A proline in an acidic loop marked one edge of the site examined on this NIPSNAP family protein from Microbacterium. The loop joined a helical stretch, which mixed hydrophobic residues with serines and aspartates, to a strand rich in carboxylates. The binder was a helical miniprotein of 75 residues. Nothing here rests on measurement: every structure and every effect on binding was predicted.

Target sequence: MMTTLANAGVVEFRRYRLRSAAHVNVLHDLFQRYLIAGQSAAGMRIGRLYRDADAPAEFVWWRGFADMRSRRTALEAFYEGPVWAAHRDAANATMLESDDVLLLRWAAHAASAEIGGRGQACAVAAAMVIRNLHHRDADEVASRVHASLMARLDAGASVLVSETAVNDFARLPVRPEPTLVWQASFATARERDDAVVRLSDDLEWVDLISGVCSDPEIDIELLRLDPIATQRSIDQ

Starting binder sequence: MKDKLEKLKGKSKREKRKFLKEFKKENKEYQEAITHLQIFYPIDLESFEKKYKEELEKFKDLKDVFEFFKSLNKD

In silico complex, binder last:
Amino acid sequence: MMTTLANAGVVEFRRYRLRSAAHVNVLHDLFQRYLIAGQSAAGMRIGRLYRDADAPAEFVWWRGFADMRSRRTALEAFYEGPVWAAHRDAANATMLESDDVLLLRWAAHAASAEIGGRGQACAVAAAMVIRNLHHRDADEVASRVHASLMARLDAGASVLVSETAVNDFARLPVRPEPTLVWQASFATARERDDAVVRLSDDLEWVDLISGVCSDPEIDIELLRLDPIATQRSIDQ
Amino acid sequence: MKDKLEKLKGKSKREKRKFLKEFKKENKEYQEAITHLQIFYPIDLESFEKKYKEELEKFKDLKDVFEFFKSLNKD
């Protein structure tokens, strides 16, 4: 296993819309065979890869870097390097949109090796993306969200907010709107779904989120993130 | 509203979410309900429907939008 965000001070949350659900498996295979190793050799830290359970053609993943300078260096090395040159056509052929990229930093708590904090066995996740926080103190919101999640989720949770440093690798777009992401990890989809139902029924949690999001420009999205099957097909 | 939702039916999740954000901005009278729909979707629509029963009865556009997003879970 070569996936970990250990000591990543800056991370990307990356969401791709692919041509079909089957293309998620194609891209995942390219990642497993070539792209994780190539990116790791260039100095990147690759987190988990997911399918969006509510949009099966969407591929979701985390990528980390020690800091912004390391990010630019690693991106240059990989995207100008031989692994990307060999596989970029196959990867790009799966994609319809790949520009929904959030550049984030840890907030309210220290960086961890795993988003959501529970380790390898907990490959299922719930996440919430809260965009357009233009008139909010992102660190203050992150502190309140993190405290509430830690009080309510056995699984633990990570909270991240938009990095304020300028994107210095313009070949890859990054969303400009200030955004908060939290993510929690679970062993099973049932555990994840039960936990989300409990949060949505929790008056204090719902009041906190509603208050943060009282500005109509603020956009909220709940994501259910599932592991991608590494071998498909045949006998399933 | 039905015409807008019909055009949205074949669009991506991102486009549906953008619609919901714009719907929220345009409808101050029930913005809190739309925010809660964003929070509860896709998992706990039963709790949303219970909490916002009066708004769903009063505001036809909100009901149409709720029923649209609810229908997406069936497929």

In the starting model, basic side chains of binder helix 2 faced target D52, E217, D219 and E221, near the loop proline, P216. Binder helix 3, the following loop and helix 4 lay along the target's helical stretch. Each design added mutations to the baseline, the best binder up to that point.

Design 1 introduced Q31K in binder helix 3, where the glutamine only grazed target S214 and P216. With Q31K in place, the binder was predicted to bind about as well as before. The lysine packed against target S214 and hydrogen-bonded to its backbone, but such an exposed bond may have gained little over bonding to water. The baseline was unchanged.

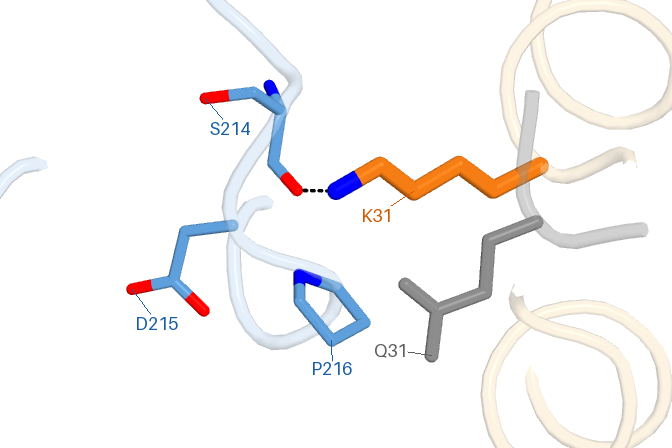
Q31K beside target S214, D215 and P216, with the old side chain gray, the new one orange and target residues blue, as in all close-ups. Throughout, dashed lines are the polar contacts of just the one model drawn; the text counts only contacts that most of the models share.

Design 2 made Q38M, also in helix 3. The glutamine had hydrogen-bonded to target D219 and packed against I220. The model indicated that Q38M left the interface about as strong. Methionine made only glancing contact with those residues, while binder K21 gained a salt bridge to target D219. Either the glutamine's bond mattered little or the new bridge compensated. The mutation was not kept.

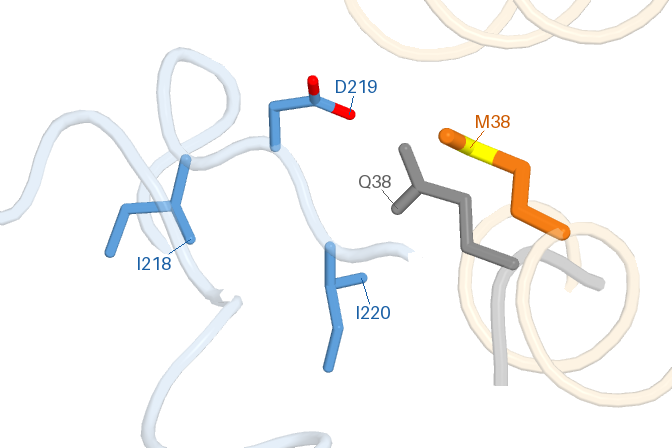
Q38M with target I218, D219 and I220.

Design 3 combined E26Q in helix 2 with F40E in helix 3. The glutamate had no stable contact with the target, and the phenylalanine rested against target S200. The pair amounted to a large predicted setback and was discarded. No reliable binding pose emerged, so new contacts could not be read. Placing a charge by the target's hydrophobic V196 and L199 was the likelier cause, although this design did not separate the mutations.

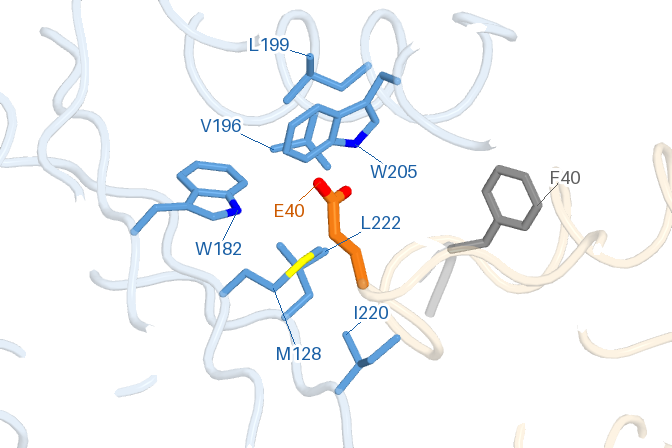
F40E, laid onto the earlier design's pose, with target M128, W182, V196, L199, W205, I220 and L222.

Design 4 carried K24R in helix 2. The lysine had packed on target P216 and hydrogen-bonded to the backbone of C213 and I218. For K24R, the model expected binding to rise, and this became the baseline. Arginine kept the bond to target I218, while binder H36 gained one to the backbone of target S200 and binder I43 reached target D193. A guanidinium group, with several hydrogen-bond donors, may suit the loop's backbone carbonyls, but the arginine's own contacts did not explain the gain.

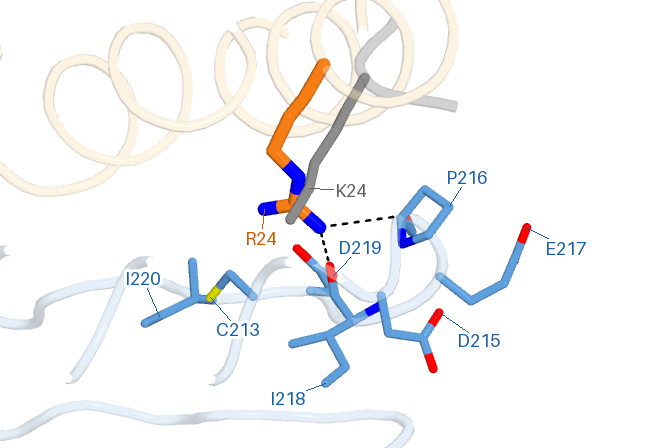
K24R with target C213 and the segment from D215 to I220.

Design 5 introduced K51I in helix 4, where the lysine packed against target L203. With isoleucine there, the binder was predicted to bind much as the baseline did. The new side chain also packed on target L203, suggesting that the lysine's aliphatic stem had already supplied what this contact needed. K51 was retained.

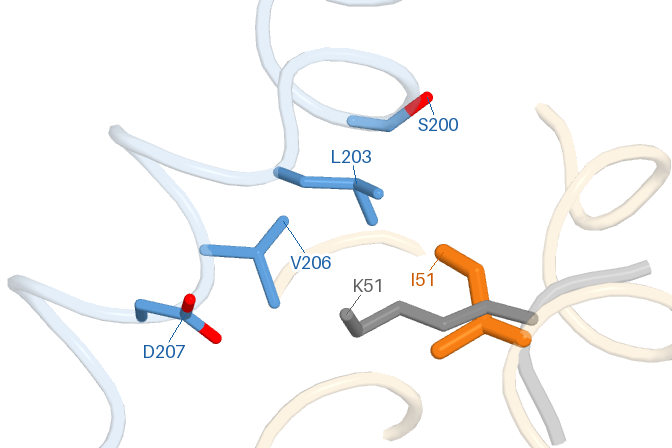
K51I with target S200, L203, V206 and D207.

Design 6 paired Q31K with S47D in helix 4. In the baseline, binder Q31 packed on target S214 and bonded to its backbone, and binder S47 touched and hydrogen-bonded to target D201. According to the model, the pair greatly weakened the interface, and it was dropped. K31 now only brushed target S214, while D47 put a negative charge beside target D201. Because Q31K had been neutral alone, albeit on an earlier baseline, repulsion between the aspartates was the more probable cause.

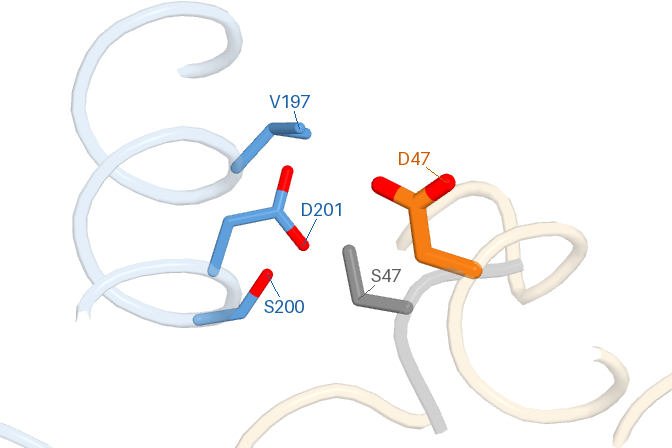
S47D with target V197, S200 and D201.

Design 7 joined K13E in helix 2 with D44E in the loop after helix 3. The lysine had formed a salt bridge with target D52 and packed on D54, and the aspartate had lain against target V197 and S200, hydrogen-bonding to the serine. The predicted result was a severe setback, so neither was adopted. The variant could not be placed on the target with confidence. Charge reversal beside two target aspartates could have been responsible, as could a longer side chain at position 44.

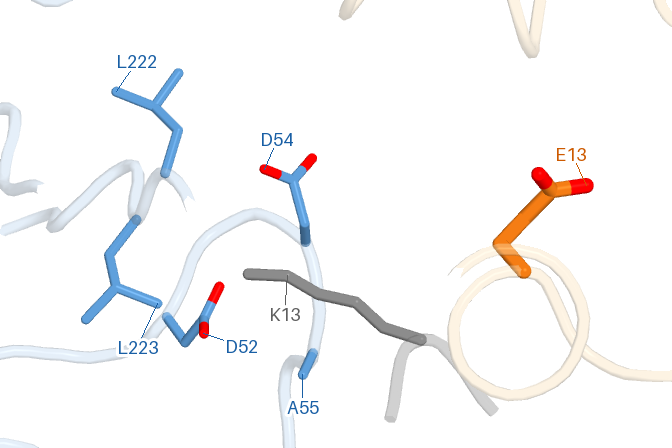
K13E, laid onto the earlier design's pose, with target D52, D54, A55, L222 and L223.

Design 8 made F40E alone. In this baseline the phenylalanine packed against target V196, L199 and S200. For F40E, the model expected binding to fall sharply, and the baseline stood. Again there was no dependable pose. Glutamate presumably removed hydrophobic packing and required a charge to shed its water in a nonpolar recess. This mutation was therefore enough to account for design 3, leaving the effect of E26Q unknown.

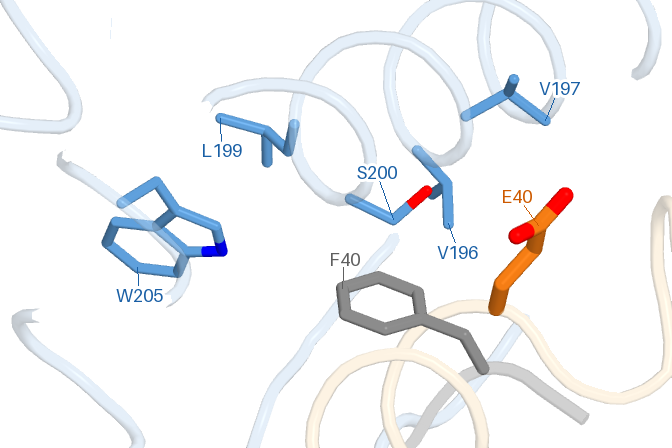
F40E with target V196, V197, L199, S200 and W205.

Design 9 combined E32P and Q38M, both in helix 3. The glutamate had packed on target S210, close to the like charge of D207, and the glutamine had bonded to the backbone of target I220. With both in place, the binder was predicted to bind better, and both entered the baseline. P32 lightly touched target S210, and M38 skimmed target D219 and I220. Binder K21 gained a salt bridge to target D219, and binder Q31 packed on target P216. Relief of repulsion near target D207 was a plausible reason, since Q38M had been neutral earlier, but E32P was never examined alone and the two may have cooperated.

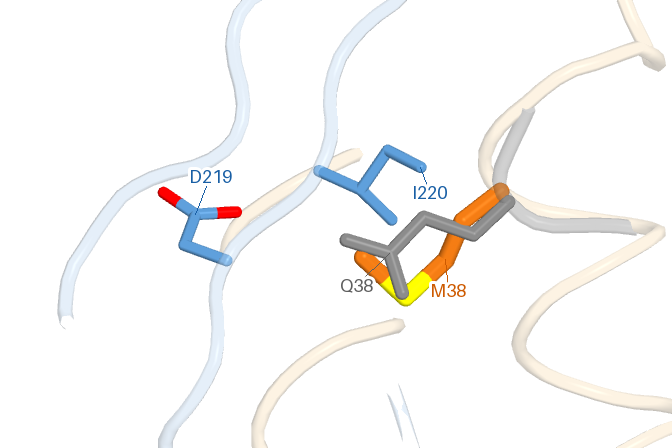
Q38M with target D219 and I220.

Design 10 introduced S47H. The serine had packed against target S200 and D201, with a hydrogen bond to the latter. The model indicated that S47H weakened the interface, and the serine stayed. Histidine kept the bond and packing with target D201, but neither it nor binder D44 packed on target S200. The larger ring may have held this region away from the target helix.

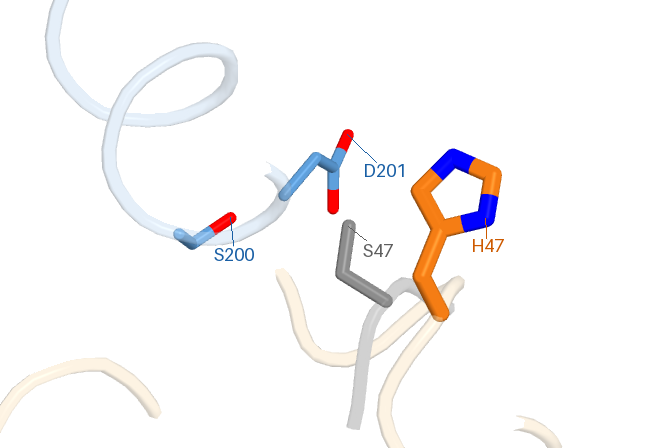
S47H with target S200 and D201.

Design 11 made R24A. The arginine had packed on target P216 and hydrogen-bonded to the backbone of P216 and I218. In the prediction, this was a large setback, and R24 was retained. Alanine made no lasting contact with the target, and binder K21 lost its salt bridge to target D219. Together with design 4, this suggested that a long hydrogen-bond donor anchored helix 2 to the target loop, arginine more effectively than lysine.

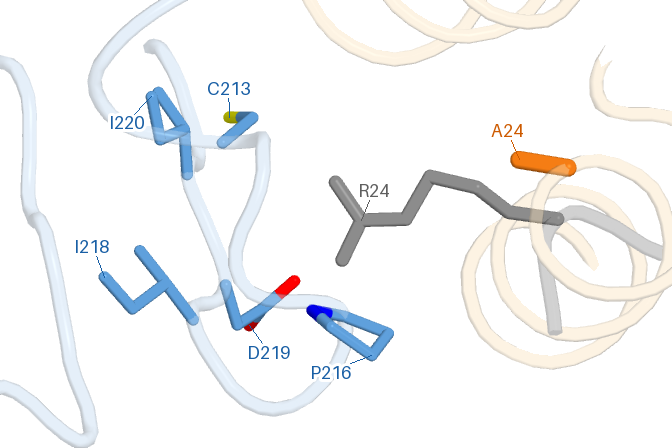
R24A with target C213, P216, I218, D219 and I220.

Design 12 paired R14E in helix 2 with H36L in helix 3. The arginine had formed a salt bridge with target E58 while lying near target R17, and the histidine had bonded to target S200 and packed on V206. For this pair, the model expected binding to fall, and it was set aside. E14 scarcely reached target R17, and L36 kept only the packing on target V206. Binder K51 lost a salt bridge to target D207, and binder D44 and S47 stopped packing on target S200. Each mutation removed a polar contact, so either could have caused the decline.

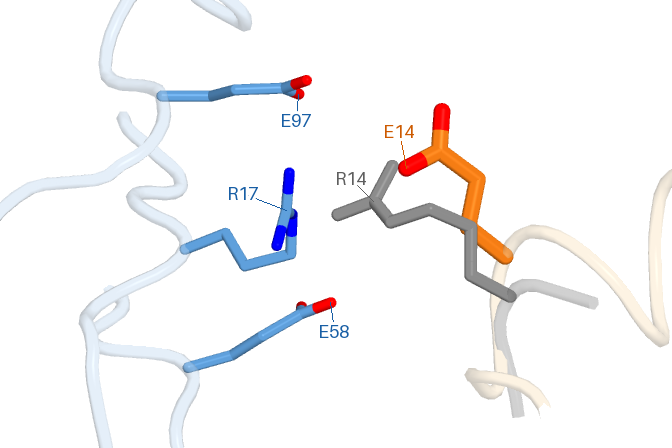
R14E with target R17, E58 and E97.

Design 13 combined Q31E with K50P in helix 4. The glutamine had bonded to the backbone of target C213 and S214 and packed on P216, and the lysine had formed a salt bridge with target D201. With these mutations, the binder was predicted to bind less well, and neither was kept. Neither new residue held a stable contact with the target. Unlike glutamine or lysine, a charged glutamate cannot donate hydrogen bonds to backbone carbonyls, while proline removed a positive charge and may have distorted helix 4. Their shares of the loss were unresolved.

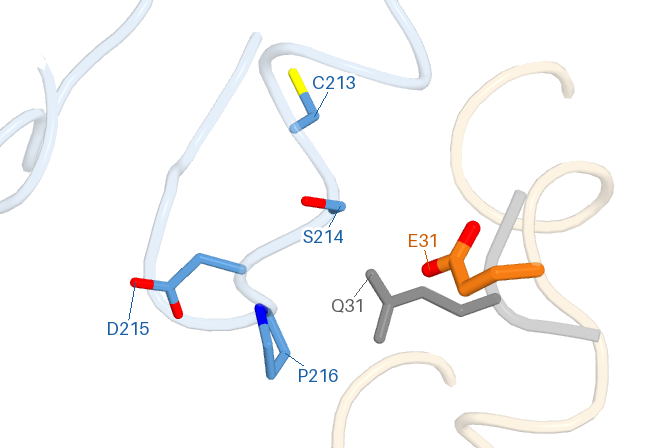
Q31E with target C213, S214, D215 and P216.

Design 14 carried K21A in helix 2, where the lysine packed on target D219 and formed a salt bridge with it. The modelled interface was weaker with K21A, so the lysine remained. Alanine hardly touched target D219, and binder S47 lost its packing on target S200 and D201. The missing charge pair was the simplest explanation, perhaps aided by a small shift of the whole binder.

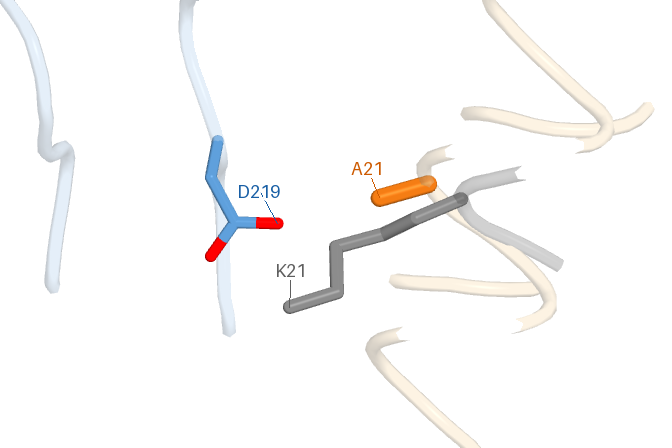
K21A with target D219.

Design 15 joined D44V with K50R. The aspartate had packed on target V197 and S200 and hydrogen-bonded to S200, and the lysine had paired with target D201. The predicted outcome was a setback, and the baseline was kept. R50 preserved the salt bridge, whereas V44 made no consistent contact and binder S47 no longer packed on target S200. This pointed toward the loss of the aspartate, although neither mutation was isolated.

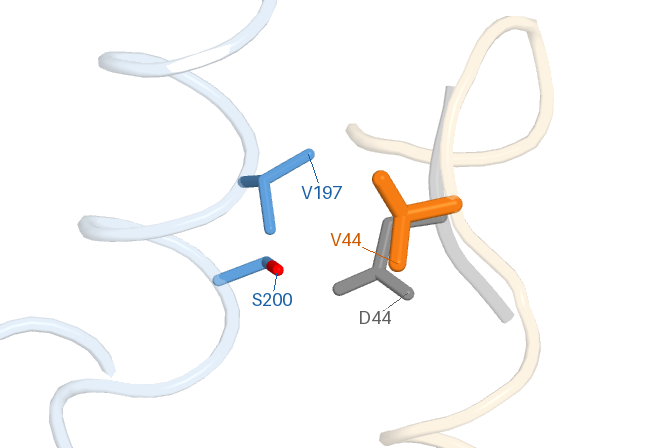
D44V with target V197 and S200.

The best binder overall was design 9, carrying K24R, E32P and Q38M. It was predicted to bind far better than the starting design, with a confidently modelled interface.

Final binder sequence: MKDKLEKLKGKSKREKRKFLKEFRKENKEYQPAITHLMIFYPIDLESFEKKYKEELEKFKDLKDVFEFFKSLNKD

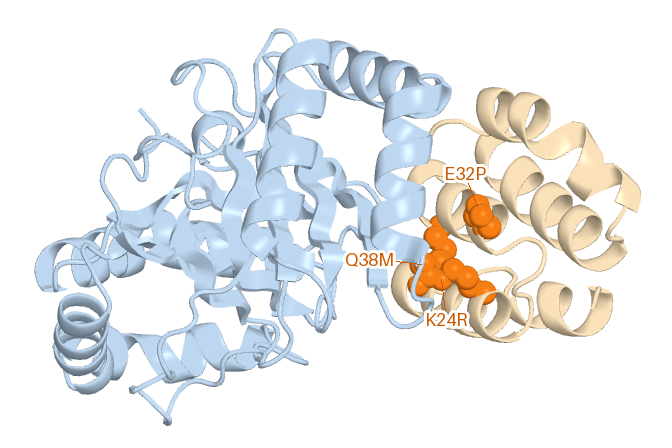
The final complex, with the target pale blue, the binder pale orange and side chains that differ from the start shown as orange spheres.

Overall, the predictions favored a binder that met the target's acidic loop and strand with long, basic side chains and its helical stretch with a hydrophobic anchor. The best-supported binder positions were 24, with arginine bonding to the backbone of target P216 and I218; 40, with phenylalanine against target V196, S200 and W205; 21, with lysine paired to target D219; and 47, with a small, neutral hydrogen-bond donor beside target D201.

Evidence from paired mutations more tentatively favored positive charges at binder 13, 14 and 50, facing target D52, E58 and D201, respectively. It likewise supported binder H36 and D44 as partners for target S200, a hydrogen-bond donor at binder 31, and an uncharged residue at binder 32. Glutamine or methionine served at binder 38, and lysine or isoleucine at 51. The predictions disfavored a charge in place of binder F40, truncation at 21 or 24, added bulk at 47 and, on paired evidence, new carboxylates beside the target's own.